Interviewer: The target is an ArsR family transcriptional regulator from Actinomycetota, possibly one domain of it. The site spans a helix and neighbouring strands, and the binder is a nanobody, numbered sequentially along its chain.

Target: MMDRDPLSPETEALWRKLWELWQDNDEDDVILDSSRIEEIEDEIPELEGKVRTALAYLQRARYIQYRTGVGEEGLEPIVYDVYEPR

Starting nanobody: QVQLVESGGGLVQAGGSLRLSCAASGSIGDVDAIGWYRQAPGKERELVAAIDSNGNPDYADSVKGRFTISRDNAKNTVYLQMNSLKPEDTAVYYCNFIVFDPSGDDLSETSYWGKGTPVTVSS

A model of the two together, with the target as the first chain:
């Protein structure tokens, strides 16, 4: 049985939130603009100022895939694949 | 210590082309994303092109079809090919590298900026 490295509680919460968003979007791309980042920071206060870095960690650990788009306020993550939480 | 060096700017007539380069000196780490920004006098800085670690590009609507971002990972260099230039493209262009620490414990990320390269498009 293959397992991924365990996540910190706040990073696991982000992973589960991204799964919900991606499912609610019928597995279409989830754009993390400033408004969405603020919502995530409100729900997971430990990630205030760190959401983008946590995304990079989740991708490195193979829990998600994202690309970077051009948003009005700068570089904007776009999540297009999420490993299903168990 | 990391420095970003832009080059390729200058004066060009409308309809012309320029190719900007931005090379990272030193050991920069794992690059998450690279952006090209521009700032015209009296205006806010704007992101015009981005390329991520997988090589996927994206562009602001104002430059789509005219600008192409690319990267050479072996040289830690990003390029911006600017075609069909318009006077509205006149600005100082800056490159931005986002570098992250994938170890995860402190969730750290570092942003590096170039000093800028002026581009002037005359009518």
């Amino acid at each position: 049985m293959m397992d991924r490295d365990p996540l910190s509680p706040e990073t696991e919460a982000l992973w589960r939130k991204l799964w919900e968003l991606w499912q609610d979007n019928d597995e279409d791309d989830v754009i993390l603009d400033s408004s969405r980042i603020e919502e995530i920071e409100d729900e997971i206060p430990e990630l205030e100022g760190k959401v983008r870095t946590a995304l990079a960690y989740l991708q490195r650990a193979r829990y998600i895939q994202y690309r970077t788009g051009v948003g009005e306020e700068g570089l904007e993550p776009i999540v297009y694949d999420v490993y299903e939480p168990r | 210590q990391v420095q970003l060096v832009e080059s390729g700017g200058g004066l060009v007539q409308a309809g012309g082309s320029l190719r900007l380069s931005c090379a990272a000196s030193g050991s920069i780490g794992d690059v998450d994303a690279i952006g090209w920004y521009r700032q015209a006098p009296g205006k806010e800085r704007e992101l015009v092109a981005a390329i991520d670690s997988n090589g996927n590009p994206d562009y602001a609507d104002s430059v789509k079809g005219r600008f192409t971002i690319s990267r050479d990972n072996a040289k830690n260099t990003v390029y911006l090919q600017m075609n069909s230039l318009k006077p509205e493209d006149t600005a100082v262009y800056y490159c931005n590298f986002i570098v992250f620490d994938p170890s995860g414990d402190d969730l750290s990320e570092t942003s590096y900026w170039g000093k800028g390269t002026p581009v002037t498009v005359s009518s």

How do they meet?

Designer: Every structure and binding outcome here is a computer prediction, not a measurement. The nanobody's CDR3 loop meets the target helix through F100, L107 and E109. Its D32 and A33 in CDR1, framework L47, D52 and D58 in CDR2, and I98 in CDR3 face the strand region.

Interviewer: Give a verdict on S103L: tighter, looser or the same?

Designer: The same, as predicted binding goes. Neither serine nor leucine at this CDR3 position holds a target contact, so the start remains our working design.

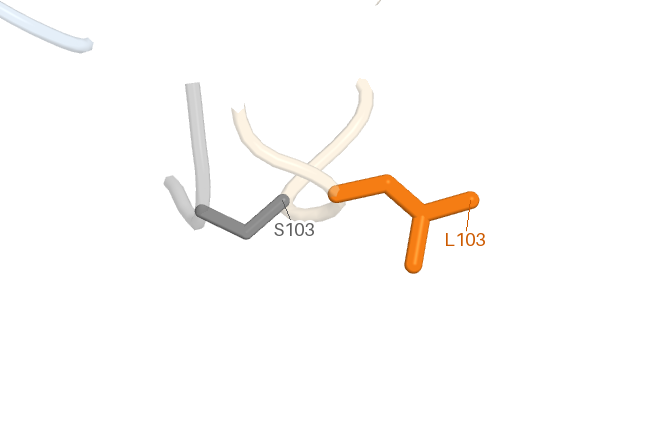
S103L, with the old side chain gray and the new orange; target residues, otherwise blue, are too distant to appear. These views use one predicted model apiece and draw its polar contacts as dashes; the text follows the consensus of the predictions, so the two can differ.

Interviewer: Should D58P with L107F bind worse than the working design?

Designer: Yes, far worse in the prediction. D58 rests against target G69 and V70 and hydrogen-bonds to V70's backbone, while L107 lies on target K50, T53 and A54. The variant cannot be placed reliably, so its contacts are unknown and neither swap takes the blame alone.

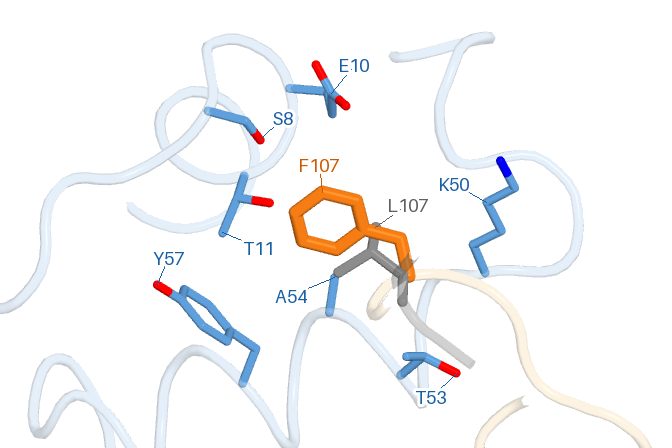
L107F amid target K50, T53, A54 and Y57.

Interviewer: Your call on S53L: keep, cut or indifferent?

Designer: Indifferent; predicted binding is flat. This CDR2 position has no lasting hold on the target with either residue.

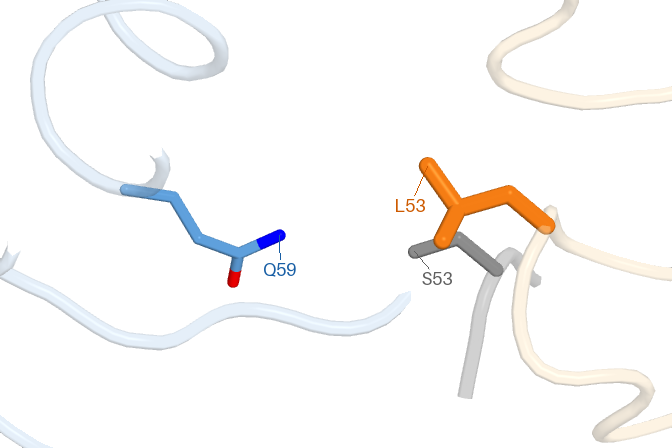
S53L near target Q59.

Interviewer: Does D52Q with D58Q weaken the interaction?

Designer: Yes, the modelled interaction weakens sharply. The aspartates hydrogen-bond to the backbone of target T68 and V70. Longer, neutral glutamines may fit those bonds poorly, though their placement is too uncertain to tell.

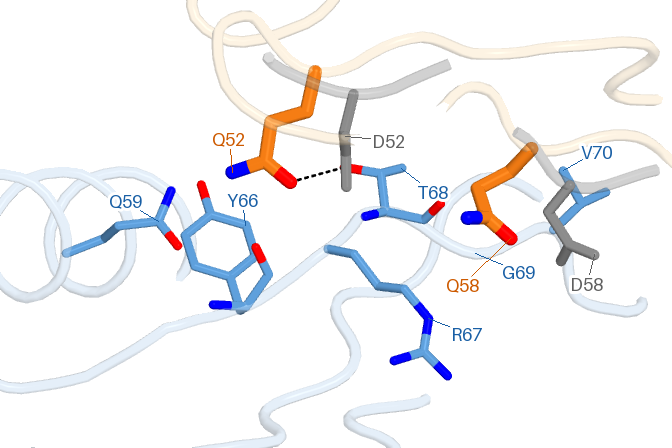
D52Q and D58Q beside target Y66 through V70.

Interviewer: What happens if we go with D58K and L107E?

Designer: Predicted binding gets weaker, with no dependable arrangement to inspect. One swap reverses the charge beside target V70, and the other puts a charge where leucine lay against the helix. Either could be responsible.

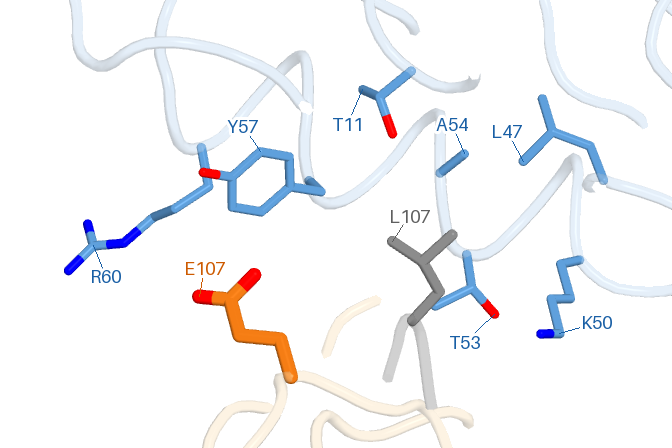
L107E, laid onto the earlier design's pose, near target K50, T53 and Y57.

Interviewer: Would G104S strengthen the grip?

Designer: No, it should stay roughly where it was, by prediction. Glycine only grazes target Y57, and serine finds no steady partner.

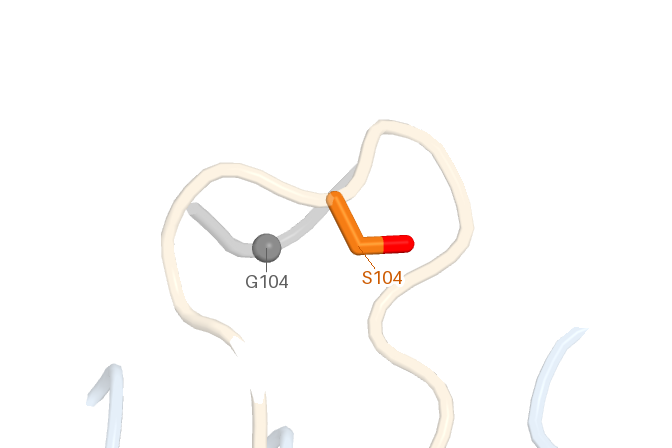
G104S, with the old binder laid onto the new pose and no target residue in range.

Interviewer: Your verdict on G104V with L107I?

Designer: The same computed binding. Valine loses the faint touch on target Y57. Isoleucine keeps packing against target T53 but gives up K50, A54 and the backbone bond to T53, suggesting some tolerance for a similar hydrophobic residue.

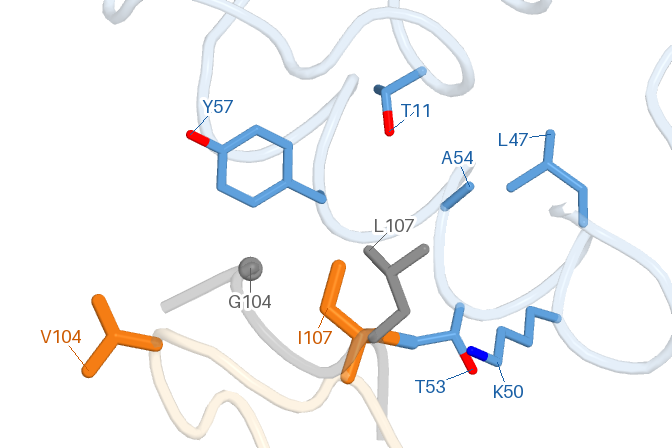
G104V and L107I with target K50, T53, A54 and Y57.

Interviewer: Should the S108G design bind worse?

Designer: No, it is expected to bind about the same. Both residues merely brush target T53, so the hydroxyl seems dispensable.

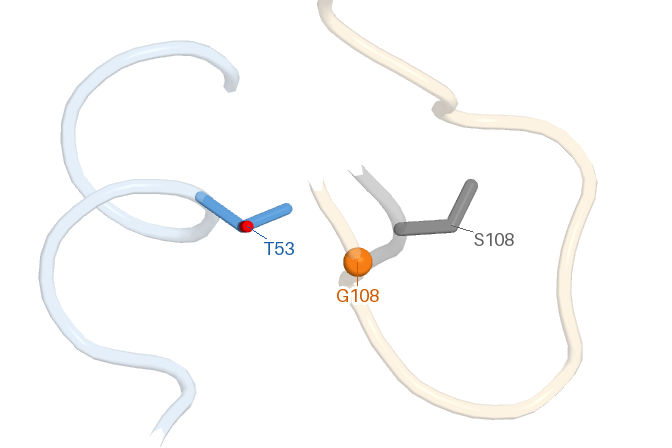
S108G beside target T53.

Interviewer: Keep, cut or indifferent on A33V?

Designer: Keep; predicted binding improves greatly. Alanine touches target T68, while valine reaches L75 too, its extra methyl groups probably filling space between them. The gain comes despite losing binder D32's bond to target Y66 and binder I98's contact with target L75. The working design now carries V33.

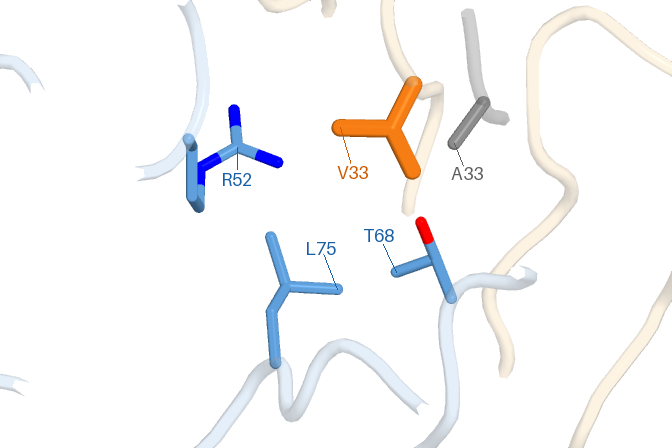
A33V among target R52, T68 and L75.

Interviewer: Does D52I weaken the interaction?

Designer: Yes, severely in the model. Isoleucine still sits against target T68 but cannot replace aspartate's hydrogen bond to its backbone. That loss probably outweighs a new contact between binder F100 and target R52.

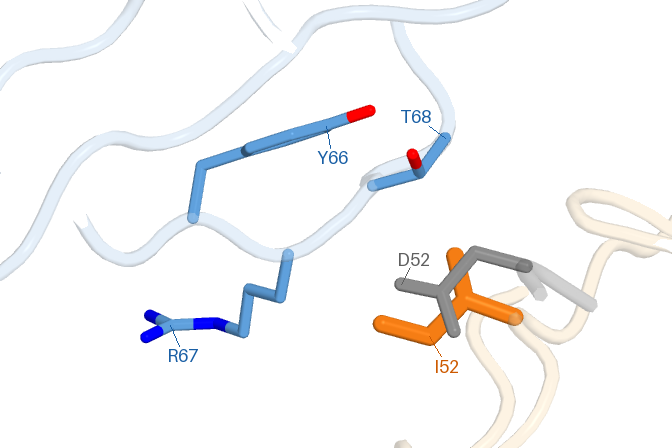
D52I beside target Y66, R67 and T68.

Interviewer: What happens with V33D and D58Q?

Designer: Predicted binding gets much weaker, and the docking becomes uncertain. A charge against target T68 and L75 could be costly, as could disturbing the bond to target V70. The two effects cannot be separated.

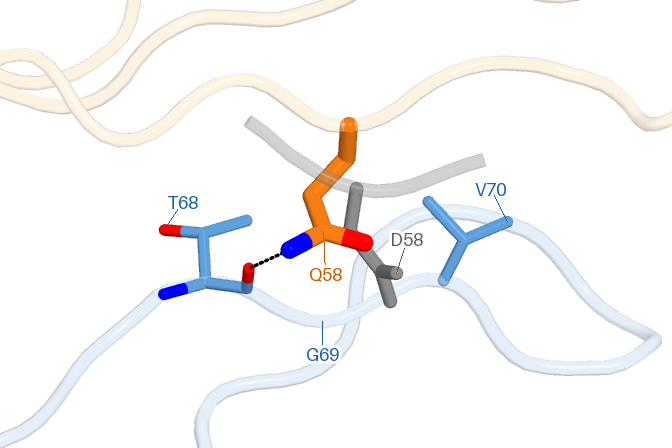
D58Q near target T68, G69 and V70.

Interviewer: Would N56Q strengthen the grip?

Designer: No, modelled binding hardly moves. This CDR2 asparagine leans on target R67 and glutamine only skims it, so that contact appears to matter little.

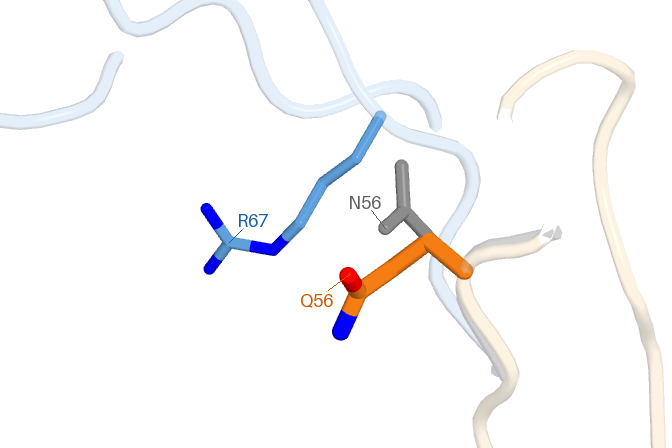
N56Q next to target R67.

Interviewer: Tighter, looser or the same for G104R with D106N?

Designer: Tighter in the prediction, and both join the working design. Where glycine had no steady contact, arginine reaches the backbone of target P6 with a hydrogen bond and lies against Y57. Position 106 loses its backbone bond to target K50. Meanwhile, binder F100, P102 and S108 gain contacts with target R52, A56 and T53, respectively, suggesting that CDR3 resettles.

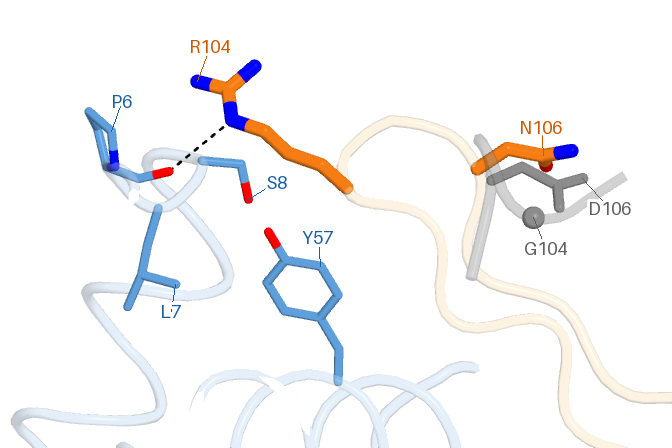
G104R and D106N near target P6, L7, S8 and Y57, with the old binder laid onto the new pose.

Interviewer: Should R104V with L107H bind worse than that?

Designer: Yes, it is predicted to. Valine touches target S8 and Y57 but loses the bond to P6. The more polar histidine retains target K50 while leaving T53 and A54. Either loss could matter.

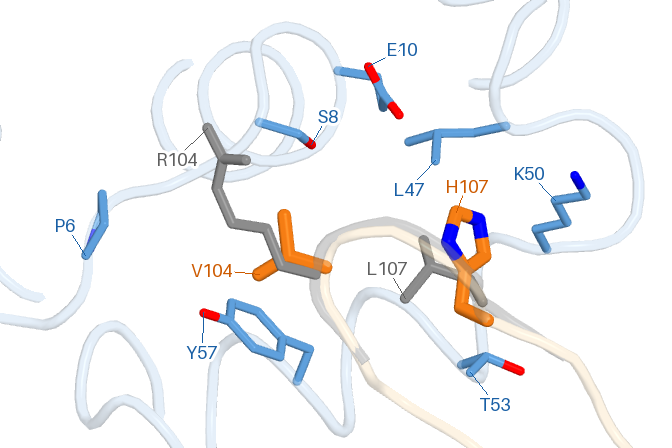
R104V and L107H with target P6, S8, K50, T53 and Y57.

Interviewer: Your call on changing back with N106D?

Designer: Cut; computed binding worsens, so asparagine helps here despite having no steady target contact. Aspartate restores the backbone bond to target K50, and binder D30 and D32 gain salt bridges to target R60 and R52. However, binder F100 and P102 lose some helix packing, so N106 may act through the loop's shape.

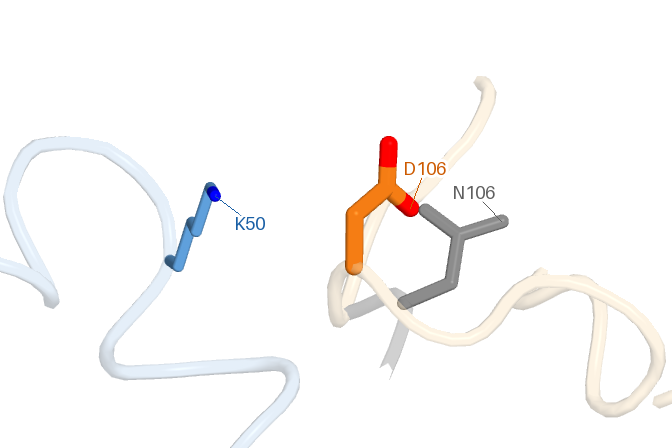
N106D beside target K50.

Interviewer: Does F100M weaken the interaction?

Designer: No, the predicted interaction is essentially unaffected. Methionine, also hydrophobic, keeps target R52 and T53 but not A56, while contacts gained and lost nearby may balance. F100 stays.

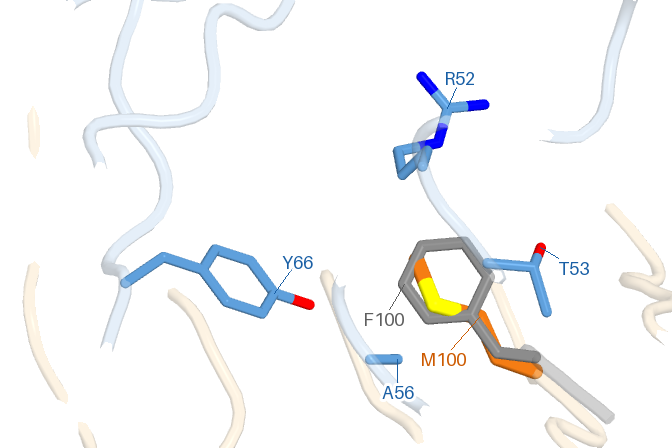
F100M among target R52, T53, A56 and Y66.

Interviewer: What happens if we go with D52H?

Designer: Modelled binding gets weaker. Histidine hydrogen-bonds to target Y66 and touches Y66 and T68, but that apparently cannot replace aspartate's bond to the T68 backbone.

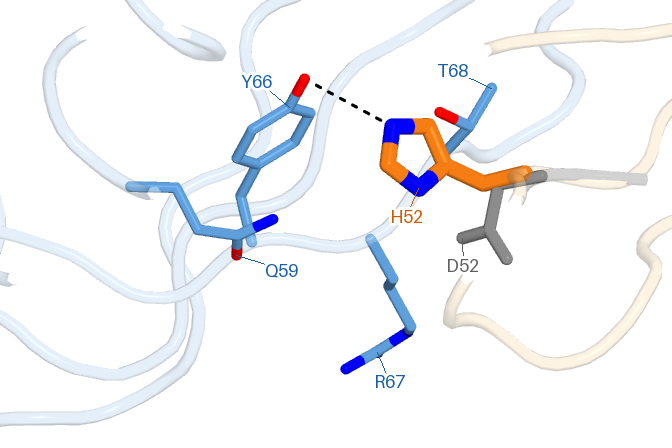
D52H with target Q59, Y66, R67 and T68.

Interviewer: Would D52W with S108L strengthen the grip?

Designer: No, the predicted grip weakens. Tryptophan lies against target R67 and T68 without the backbone bond, and position 108 trades its backbone bond to target T53 for a glancing touch. This fits the other swaps at 52, though S108L may contribute.

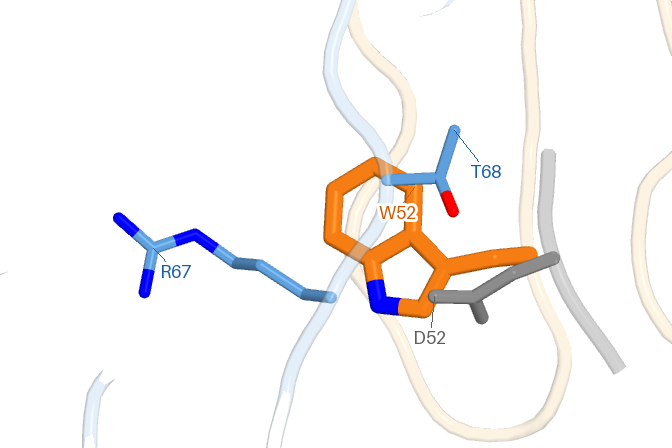
D52W beside target R67 and T68.

Interviewer: And your verdict on P102V?

Designer: Tighter, the model predicts, so it is carried forward. Proline rests on target A56, Y57 and R60; valine covers T53, A56 and Y57 and hydrogen-bonds to R60 through its own backbone. Removing proline's ring may let the loop fit the helix better. Binder L107 and E109 gain contacts with target T53, while binder S108 loses its bond there and R104 leaves target Y57.

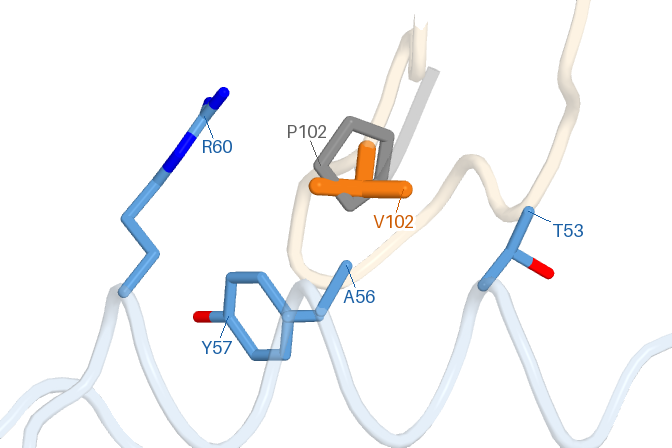
P102V against target T53, A56, Y57 and R60.

Interviewer: Which design comes out best overall?

Designer: The one carrying A33V, P102V, G104R and D106N. It has a confidently modelled interface and is predicted to bind far better than the start.

Its sequence: QVQLVESGGGLVQAGGSLRLSCAASGSIGDVDVIGWYRQAPGKERELVAAIDSNGNPDYADSVKGRFTISRDNAKNTVYLQMNSLKPEDTAVYYCNFIVFDVSRDNLSETSYWGKGTPVTVSS

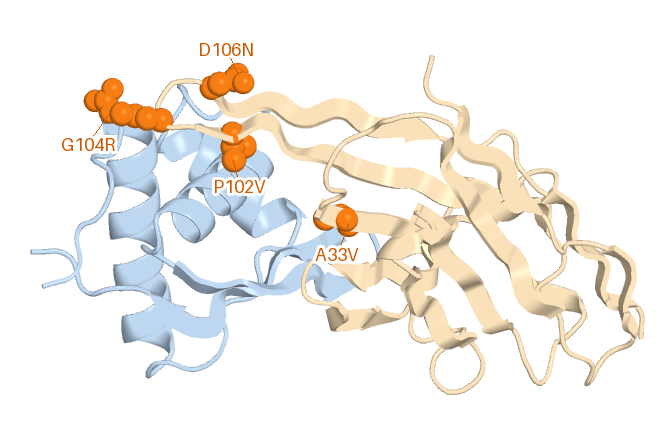
The whole final complex, with the target pale blue, the binder pale orange and the changed side chains as orange spheres.

Interviewer: So what does this target want from a binder?

Designer: At the strands, the predictions favor a compact hydrophobic valine at binder 33 against target L75, with aspartates at 52 and 58 bonding to the backbone of target T68 and V70. The evidence is firmer for 52, since 58 never changes alone. Binder L47 also packs there, but is untested.

Along the helix from target K50 to R60, they favor hydrophobic CDR3 side chains: phenylalanine or methionine at 100, valine at 102, and leucine or perhaps isoleucine at 107. Binder E109 adds a salt bridge to target R52. With arginine at binder 104, neutral asparagine is preferred to aspartate at 106.

They argue against trading the backbone bond at binder 52 for bulk and, less certainly, against replacing D58 or putting charge at 33 or 107. Adding leucine where the binder makes no contact, as at 53 or 103, brings no predicted gain.